Substitutions in an antibody Fv modelled against an Aphanomyces ACB domain

The target is an ACB (acyl-CoA-binding) domain-containing protein from Aphanomyces, and the sequence used may be a single domain of it. The site is a helical surface bearing acidic, polar and aromatic side chains.

Target sequence: MPPLEKDAFEEVVASHLSGWTPATTPSNADKLKLYALFKQGTVGDNKSSRPGVFDVAGRAKWDAWASKKGLTKQAAQEAYVAEIARQKSVYKSKL

Starting Fv: VH: EVKLVESGGGLVKPGGSLKLSCAASGFTSTAYISSWVRQTADKRLEWVASILSDGIINYSGSVKGRFTISRDIARNILYLQMSSLRSEDTAMYYCARSRVVKPGDNYWGQGTLVTVSA VL: DVVVTQTPLSLPVSLGDQASISCRSSQSLLNIYDTNVLEWYLQKPGQSPKLLIYKASNRASGVPDRFSGSGSGTDFTLKISRVEAEDLGVYYCFQSLHFPWTFGGGTKLEIK

Modelled complex:
């Protein structure tokens, strides 16, 4: 992967949150992948308590983030930027 | 030290046009969202338009079709071209810069007054 | 449009009192990363608005710790534990999750 330009991660995050609407709904796995890379790239390793068994969605998010343990913030940010590009290619954009 | 300075406000008749400018200096990051926010005499704040660093633009419904946000990246200037002005467009116009990942890094100019009056 | 409703509209206090301002959103302000996209601003007389709180509970740089934000989703609160004269002005909450971005109507903090 090429090294990130200064600010590239933040620019992609902002564009995704404010601008991109996929033409088809991404899979839950692909949504979790972005969530996990975002958390690893901004917070680092997951040191929080796992949610209770009745919080199925919260557990899935927690597990996805925990699976990125050991990635540096920079590596996770680079993976996030690459994953956004992959998902835009797969799911396209609404006009 | 970062600075935002608006200019171009003034008195204009309904149906008229004005172009506002916001000169930015001291900024080292390219990740800012640049916005226009206006404040009417009753002190209500209304977001007007934003342009993201990658060029994505959004407008409030009240100005869509009448106002155009644009920028000169090289000179670090943000613009608001206002057309078909109405009395309800009378306000102090602020430019602001904000960031999504570092939202505490937030700056506003001092504003430029636009008065739309017959 | 997301409506953000502030209460009260006017809040007279004595110096040293605790002040509390409510902000309610017609839609959840949690984004897909579990962040509340809710900010509090203070506009002092004659000045532009200045950021106090971001992500519902984080103080901006230089903001005294007597300011605290709380809440999640649709209901948010700004508290000032001991009001000082420099705290006078109009407080706004602001959501930037849903376009159009919207401000609350403002709360004027004034000394009685």
């Amino acid at each position: 992967m090429p090294p990130l330009e200064k600010d590239a991660f933040e620019e992609v995050v902002a564009s995704h949150l404010s601008g991109w609407t996929p033409a088809t709904t991404p899979s839950n796995a692909d949504k979790l992948k972005l969530y996990a890379l975002f958390k690893q790239g901004t917070v680092g390793d997951n040191k929080s308590s796992r949610p209770g068994v009745f919080d199925v969605a919260g557990r899935a998010k927690w597990d996805a983030w925990a699976s990125k343990k050991g990635l540096t913030k920079q590596a996770a940010q680079e993976a996030y930027v690459a994953e956004i590009a992959r998902q835009k290619s797969v799911y396209k954009s609404k006009l | 030290e970062v600075k935002l300075v608006e200019s171009g406000g003034g008195l204009v008749k309904p149906g008229g046009s004005l172009k506002l400018s916001c000169a930015a200096s001291g900024f080292t990051s390219t990740a800012y969202i640049s916005s226009w926010v206006r404040q009417t005499a009753d002190k209500r704040l209304e977001w007007v338009a934003s342009i993201l660093s990658d060029g994505i633009i959004n407008y409030s419904g009240s100005v869509k079709g009448r106002f155009t946000i644009s920028r000169d990246i090289a000179r670090n200037i943000l613009y608001l071209q206002m057309s078909s002005l109405r009395s309800e467009d009378t306000a102090m116009y602020y430019c602001a810069r904000s960031r999504v990942v570092k939202p505490g890094d937030n700056y506003w100019g001092q504003g430029t007054l636009v008065t739309v009056s017959a | 449009d997301v409506v953000v409703t502030q209460t009260p509209l006017s809040l007279p206090v004595s110096l040293g009192d605790q002040a509390s301002i409510s902000c309610r959103s017609s839609q959840s302000l949690l984004n897909i990363y579990d962040t509340n996209v809710l900010e509090w601003y203070l506009q002092k007389p004659g000045q532009s608005p200045k950021l106090l709180i971001y992500k519902a509970s984080n103080r901006a740089s230089g903001v005294p710790d007597r300011f605290s934000g709380s809440g999640s989703g649709t209901d948010f609160t700004l508290k000032i534990s001991r009001v000082e004269a420099e705290d006078l002005g109009v407080y706004y909450c602001f959501q930037s999750l849903h376009f159009p971005w919207t401000f609350g109507g403002g709360t004027k903090l004034e000394i009685k």

Residues are numbered sequentially along each chain, not by an antibody convention. The heavy chain faces the target helix running from Asp7 to Ser18, while the light chain reaches the end of that helix and target Tyr35, Phe38, Lys61 and Tyr80. All structures and effects described here are computed predictions of the interface, not measurements. Each design is compared with its parent, the leading design at that point.

Design 1 makes heavy Arg99Ile in CDR-H3, where the arginine lies against target Glu10 and forms a salt bridge with it. The substitution is expected to reduce affinity greatly. The complex can no longer be modelled reliably, probably because isoleucine offers no charge to complement this acidic patch.

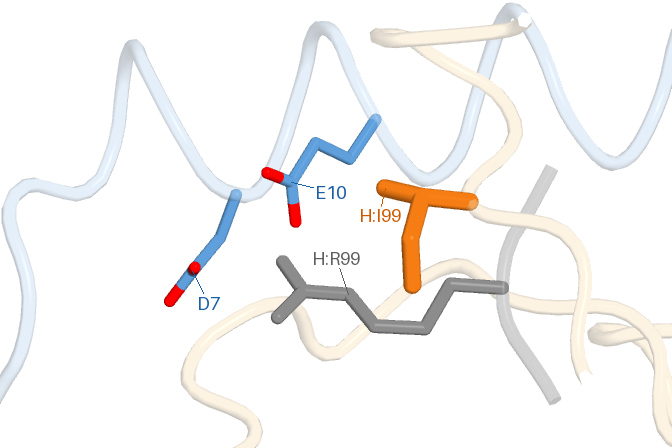
Heavy Arg99Ile near target Asp7 and Glu10, with the old side chain gray, the new one orange and target residues blue. Dashes in these pictures mark polar contacts in a single prediction; the text goes by what most predictions agree on, which may be fewer bonds.

Design 2 tests light Tyr33His in CDR-L1. The tyrosine hydrogen-bonds to target His16 and Tyr80 and nestles among Leu17, Tyr35, Phe38 and Tyr80. A large reduction in affinity is expected, and no dependable binding mode emerges. Histidine is probably too short and polar to fill this pocket.

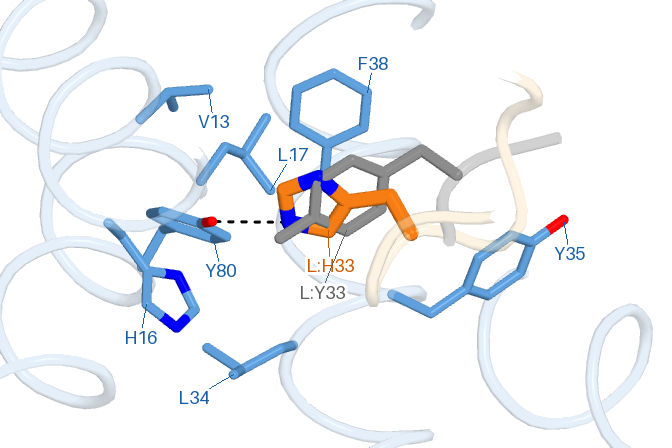
Light Tyr33His with target His16, Leu17, Tyr35, Phe38 and Tyr80.

Design 3 introduces light Phe99His in CDR-L3, where phenylalanine rests against target Ser18. This is expected to enhance affinity, and the design becomes the parent. Histidine only grazes Ser18, so the contacts do not explain the gain, although a polar ring may suit this edge of the site.

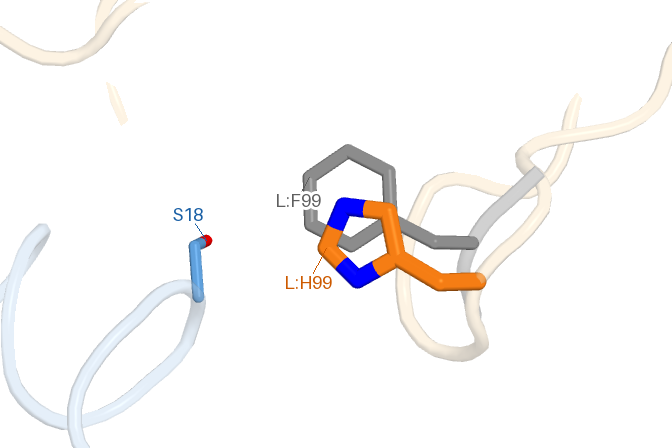
Light Phe99His beside target Ser18.

In design 4, heavy Asp54Ser replaces a CDR-H2 residue that hydrogen-bonds to target Ser15. Affinity is expected to stay about the same, and the parent is kept. Serine makes only slight contact with Ser15, and light Tyr33 loses its bond to target His16, suggesting that neither hydrogen bond is essential here.

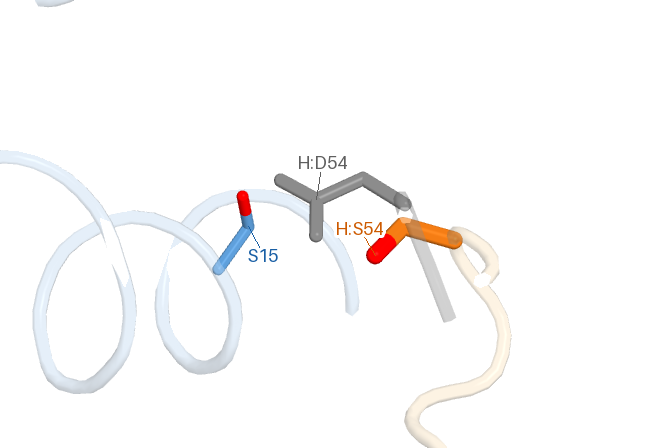
Heavy Asp54Ser beside target Ser15.

Design 5 makes light His99Leu, replacing the histidine that skims target Ser18. The substitution is expected to reduce affinity. Leucine makes equally little contact, but its ranking below histidine, like that of phenylalanine, suggests a preference for polarity.

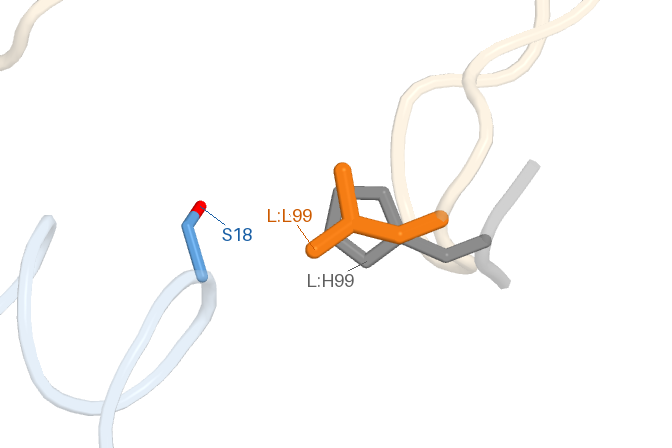
Light His99Leu beside target Ser18.

Design 6 combines heavy Ser29Arg, heavy Arg99Ile and light Asp34Glu. In the parent, heavy Ser29 hydrogen-bonds to target Asp7, heavy Arg99 pairs with target Glu10, and light Asp34 forms a hydrogen bond with target Tyr35 and a salt bridge with Lys61. Together they are expected to reduce affinity sharply, and the Fv's placement becomes uncertain. Arg99Ile was damaging alone and may suffice as an explanation, so the other two cannot be judged.

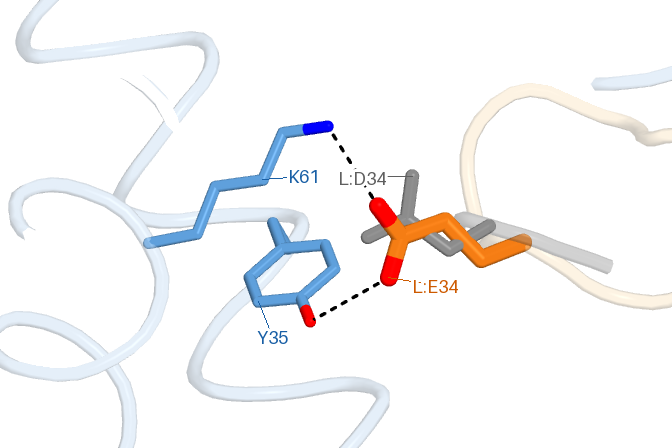
Light Asp34Glu with target Tyr35 and Lys61.

Design 7 carries light Thr35Ile, at a CDR-L1 position with no consistent contact with the target. It is expected to enhance affinity greatly and becomes the parent. Isoleucine reaches target Phe38, probably extending the hydrophobic cluster around light Tyr33. The heavy chain also resettles: Thr30 loses its hydrogen bonds to target Asp7 and Glu11, while Ser53 bonds to Glu11, Asp54 leans against it, and Leu52 gains contact with target Ser15.

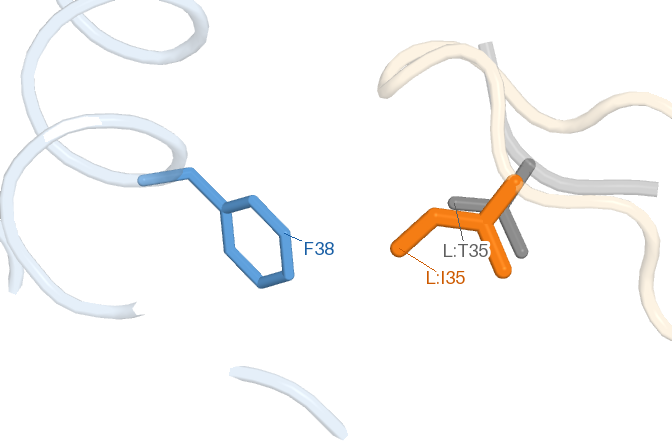
Light Thr35Ile beside target Phe38.

Design 8 makes light Tyr33Arg, replacing the ring held among target Leu17, Tyr35, Phe38 and Tyr80. Expected affinity falls steeply, and the model finds no reliable arrangement. A flexible, charged side chain is probably a poor match for these largely nonpolar surroundings.

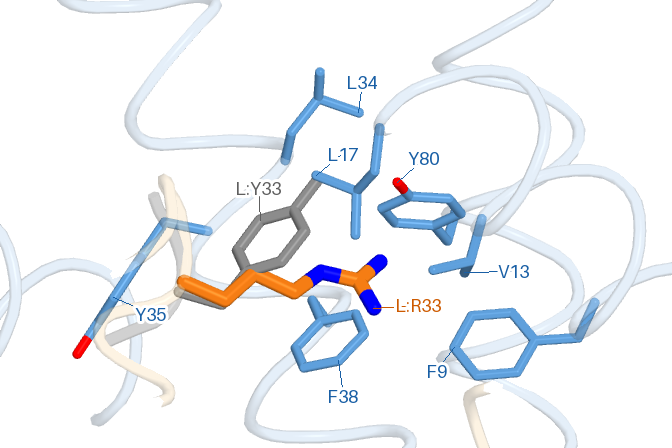
Light Tyr33Arg laid onto the parent's pose, with target Leu17, Tyr35, Phe38 and Tyr80.

In design 9, heavy Thr30Asn alters a CDR-H1 residue that now has no lasting contact with the target. Little change in affinity is expected, and the parent stays. Asparagine reaches target Leu4, but this peripheral contact seems to add little.

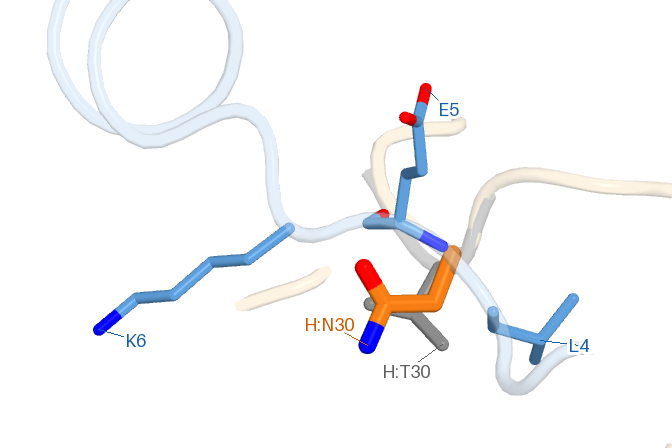
Heavy Thr30Asn near target Leu4, Glu5 and Lys6.

Design 10 tests heavy Leu52Met in CDR-H2, where leucine sits against target Ala14 and Ser15. This is expected to reduce affinity. Methionine merely brushes target Ser18. Although heavy Ala31 gains contact with target Glu11, heavy Ser53 and Asp54 lose contacts with it, and heavy Ile56 leaves target Ser15. Branched leucine may seat the loop on the helix better than flexible methionine.

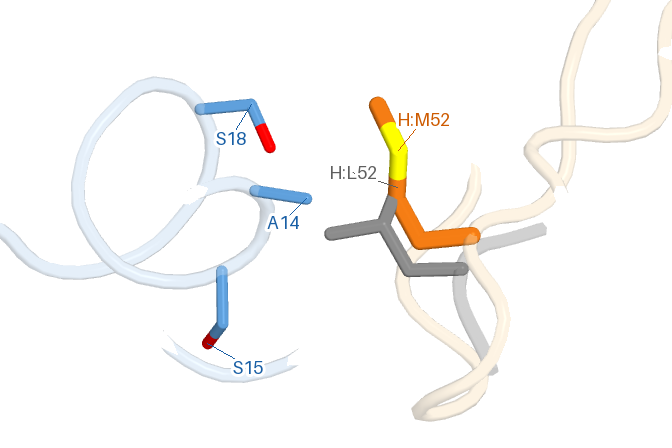
Heavy Leu52Met with target Ala14, Ser15 and Ser18.

Design 11 joins heavy Leu52Arg, heavy Ser53Arg and light Tyr33Val. The original residues contact, respectively, target Ala14 and Ser15, Glu11, and the pocket around Tyr80. The combination is expected to reduce affinity greatly and yields no trustworthy complex. Valine would probably underfill the pocket and the arginines could crowd the helix, but their effects cannot be separated.

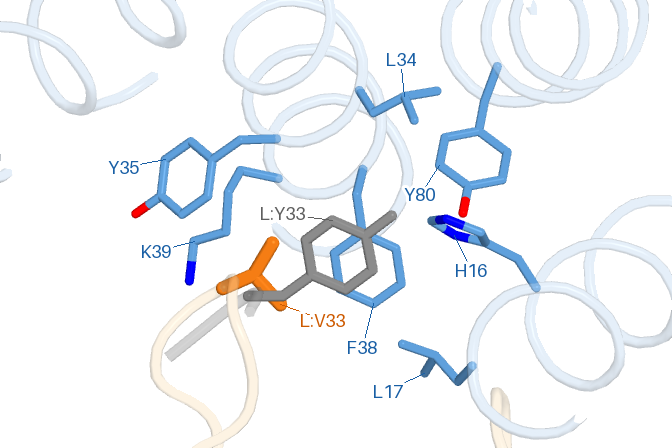
Light Tyr33Val laid onto the parent's pose, with target Leu17, Tyr35, Phe38 and Tyr80.

Design 12 makes heavy Val101Pro in CDR-H3. The valine lies against target Phe9, Glu10 and Val13, and its backbone hydrogen-bonds to Glu10. A large loss of affinity is expected, with no well-defined pose. Proline lacks an amide hydrogen and restricts the backbone, so it probably disrupts both the hydrogen bond and the loop's shape.

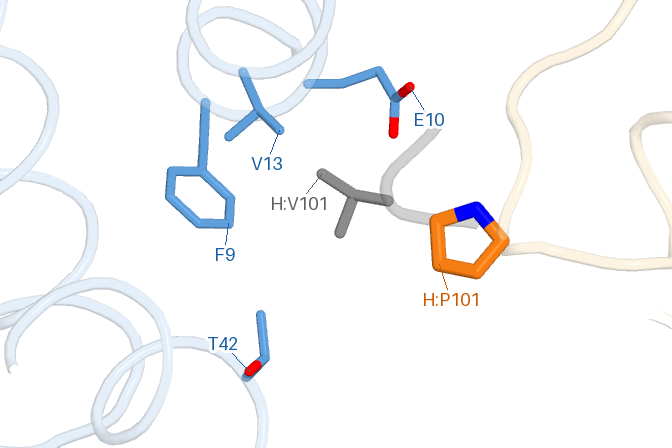
Heavy Val101Pro laid onto the parent's pose, with target Phe9, Glu10 and Val13.

In design 13, heavy Ser53Asn changes a residue that hydrogen-bonds to target Glu11. The substitution is expected to reduce affinity. Asparagine keeps that bond and adds contact, while heavy Thr30 bonds to Glu11 and heavy Arg99 forms a salt bridge with target Glu10. However, heavy Asp54 loses contact with Glu11, and Glu10 loses its packing against heavy Arg99 and its bond to the heavy Val100 backbone. The larger side chain may displace its neighbours.

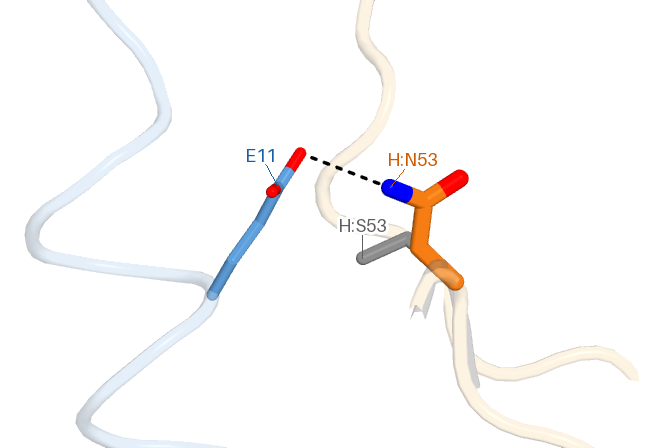
Heavy Ser53Asn beside target Glu11.

Design 14 combines heavy Asp54Arg, heavy Arg99Asn and light Tyr33Asp. In this parent, heavy Asp54 hydrogen-bonds to target Ser15 and, through its backbone, to Glu11. Heavy Arg99 pairs with target Asp7 and lies against Glu10, and light Tyr33 fills its pocket. Affinity is expected to drop greatly, and the binding mode is unresolved. Losing the salt bridge and placing a charge in the pocket are both plausible causes, though neither is isolated.

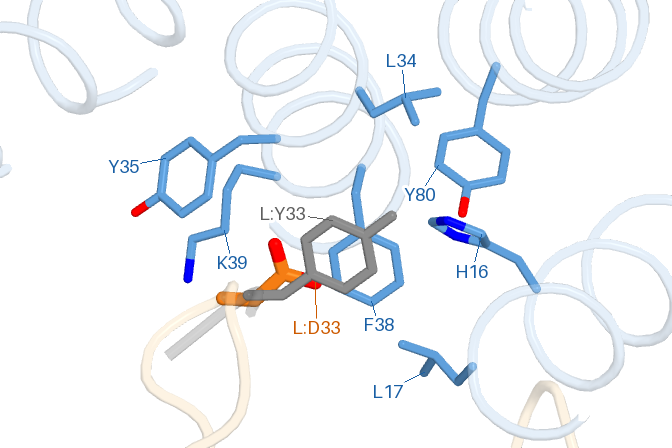
Light Tyr33Asp laid onto the parent's pose, with target Leu17, Tyr35, Phe38 and Tyr80.

Design 15 alters CDR-H2 with heavy Asp54Gly, Ile56Val and Asn58Thr. Asp54 engages target Glu11 and Ser15, Ile56 rests on Ser15, and Asn58 has no regular contact. The set is expected to reduce affinity greatly. Gly54 and Thr58 stay clear of the target, and Val56 only grazes target Ser18. Heavy Leu52, Ser53 and Lys102 also lose contacts, while heavy Thr30 and Arg99 gain some. The smaller side chains together probably loosen the loop's hold on the helix.

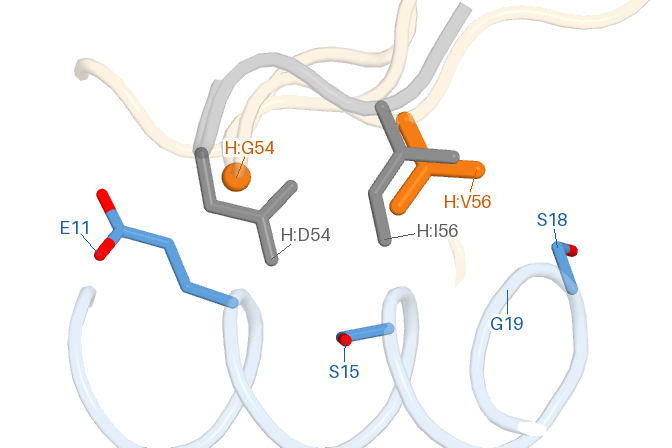
Heavy Asp54Gly and Ile56Val with target Glu11, Ser15, Ser18 and Gly19.

Design 16 makes light Tyr33Leu, replacing the pocket-filling ring and its hydrogen bonds to target His16 and Tyr80. A large reduction in affinity is expected. Leucine contacts target Leu17, Leu34, Tyr35 and Phe38 but neither His16 nor Tyr80, and several CDR-H2 contacts give way to others from heavy Thr30 and Arg99. Hydrophobicity alone appears insufficient without tyrosine's reach and hydroxyl group.

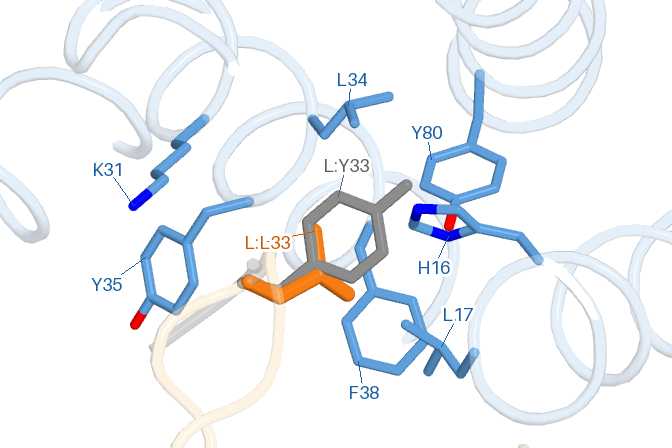
Light Tyr33Leu, with the parent laid onto the new pose, among target His16, Leu17, Leu34, Tyr35, Phe38 and Tyr80.

Design 17 combines heavy Asn58His, heavy Gly104Glu and light Ile32Glu. Neither heavy residue makes a persistent contact, while light Ile32 lies against target Leu17. The combination is expected to enhance affinity and is carried forward. Light Glu32 keeps the Leu17 contact and hydrogen-bonds to target His16, which light Tyr33 releases. Heavy His58 skims target Ser18, and heavy Glu104 remains out of contact. Heavy Thr30 regains a backbone bond to target Asp7, and heavy Leu52 leaves target Ser15. The new His16 bond may contribute, but no substitution can be credited alone.

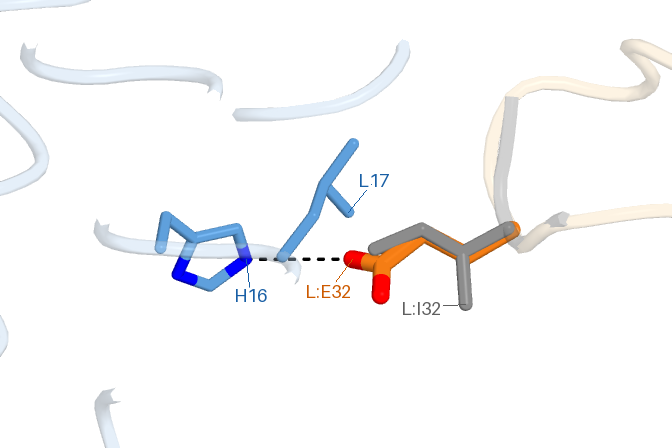
Light Ile32Glu with target His16 and Leu17.

Design 17 is the best overall, carrying heavy Asn58His and Gly104Glu with light Ile32Glu, Thr35Ile and Phe99His. Its interface is modelled with confidence, and its expected affinity is far higher than that of the starting Fv.

Final Fv: VH: EVKLVESGGGLVKPGGSLKLSCAASGFTSTAYISSWVRQTADKRLEWVASILSDGIIHYSGSVKGRFTISRDIARNILYLQMSSLRSEDTAMYYCARSRVVKPEDNYWGQGTLVTVSA VL: DVVVTQTPLSLPVSLGDQASISCRSSQSLLNEYDINVLEWYLQKPGQSPKLLIYKASNRASGVPDRFSGSGSGTDFTLKISRVEAEDLGVYYCFQSLHHPWTFGGGTKLEIK

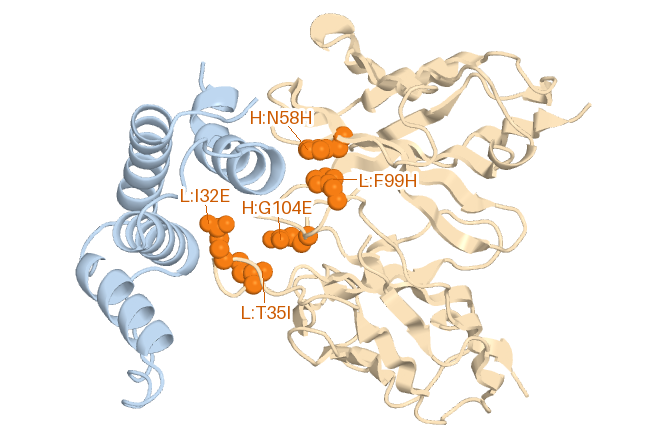
The final complex, with the target pale blue, the Fv pale orange and side chains that differ from the start as orange spheres.

For this target, the predictions favor tyrosine at light 33, filling the hydrophobic pocket and bonding to target Tyr80, with isoleucine at light 35 against target Phe38. They favor arginine at heavy 99 facing target Asp7 and Glu10, and valine at heavy 101 with its backbone free to bond to Glu10. Along the helix, leucine at heavy 52 and a small serine at heavy 53 fare best, while polar histidine suits light 99. Light Glu32 and Asp34 complement target His16 and Lys61, though neither is tested alone. Heavy 30 and 54 each tolerate a small polar alternative. The predictions disfavor replacing light Tyr33, removing the charge at heavy 99, placing proline at heavy 101 and trimming several CDR-H2 side chains at once.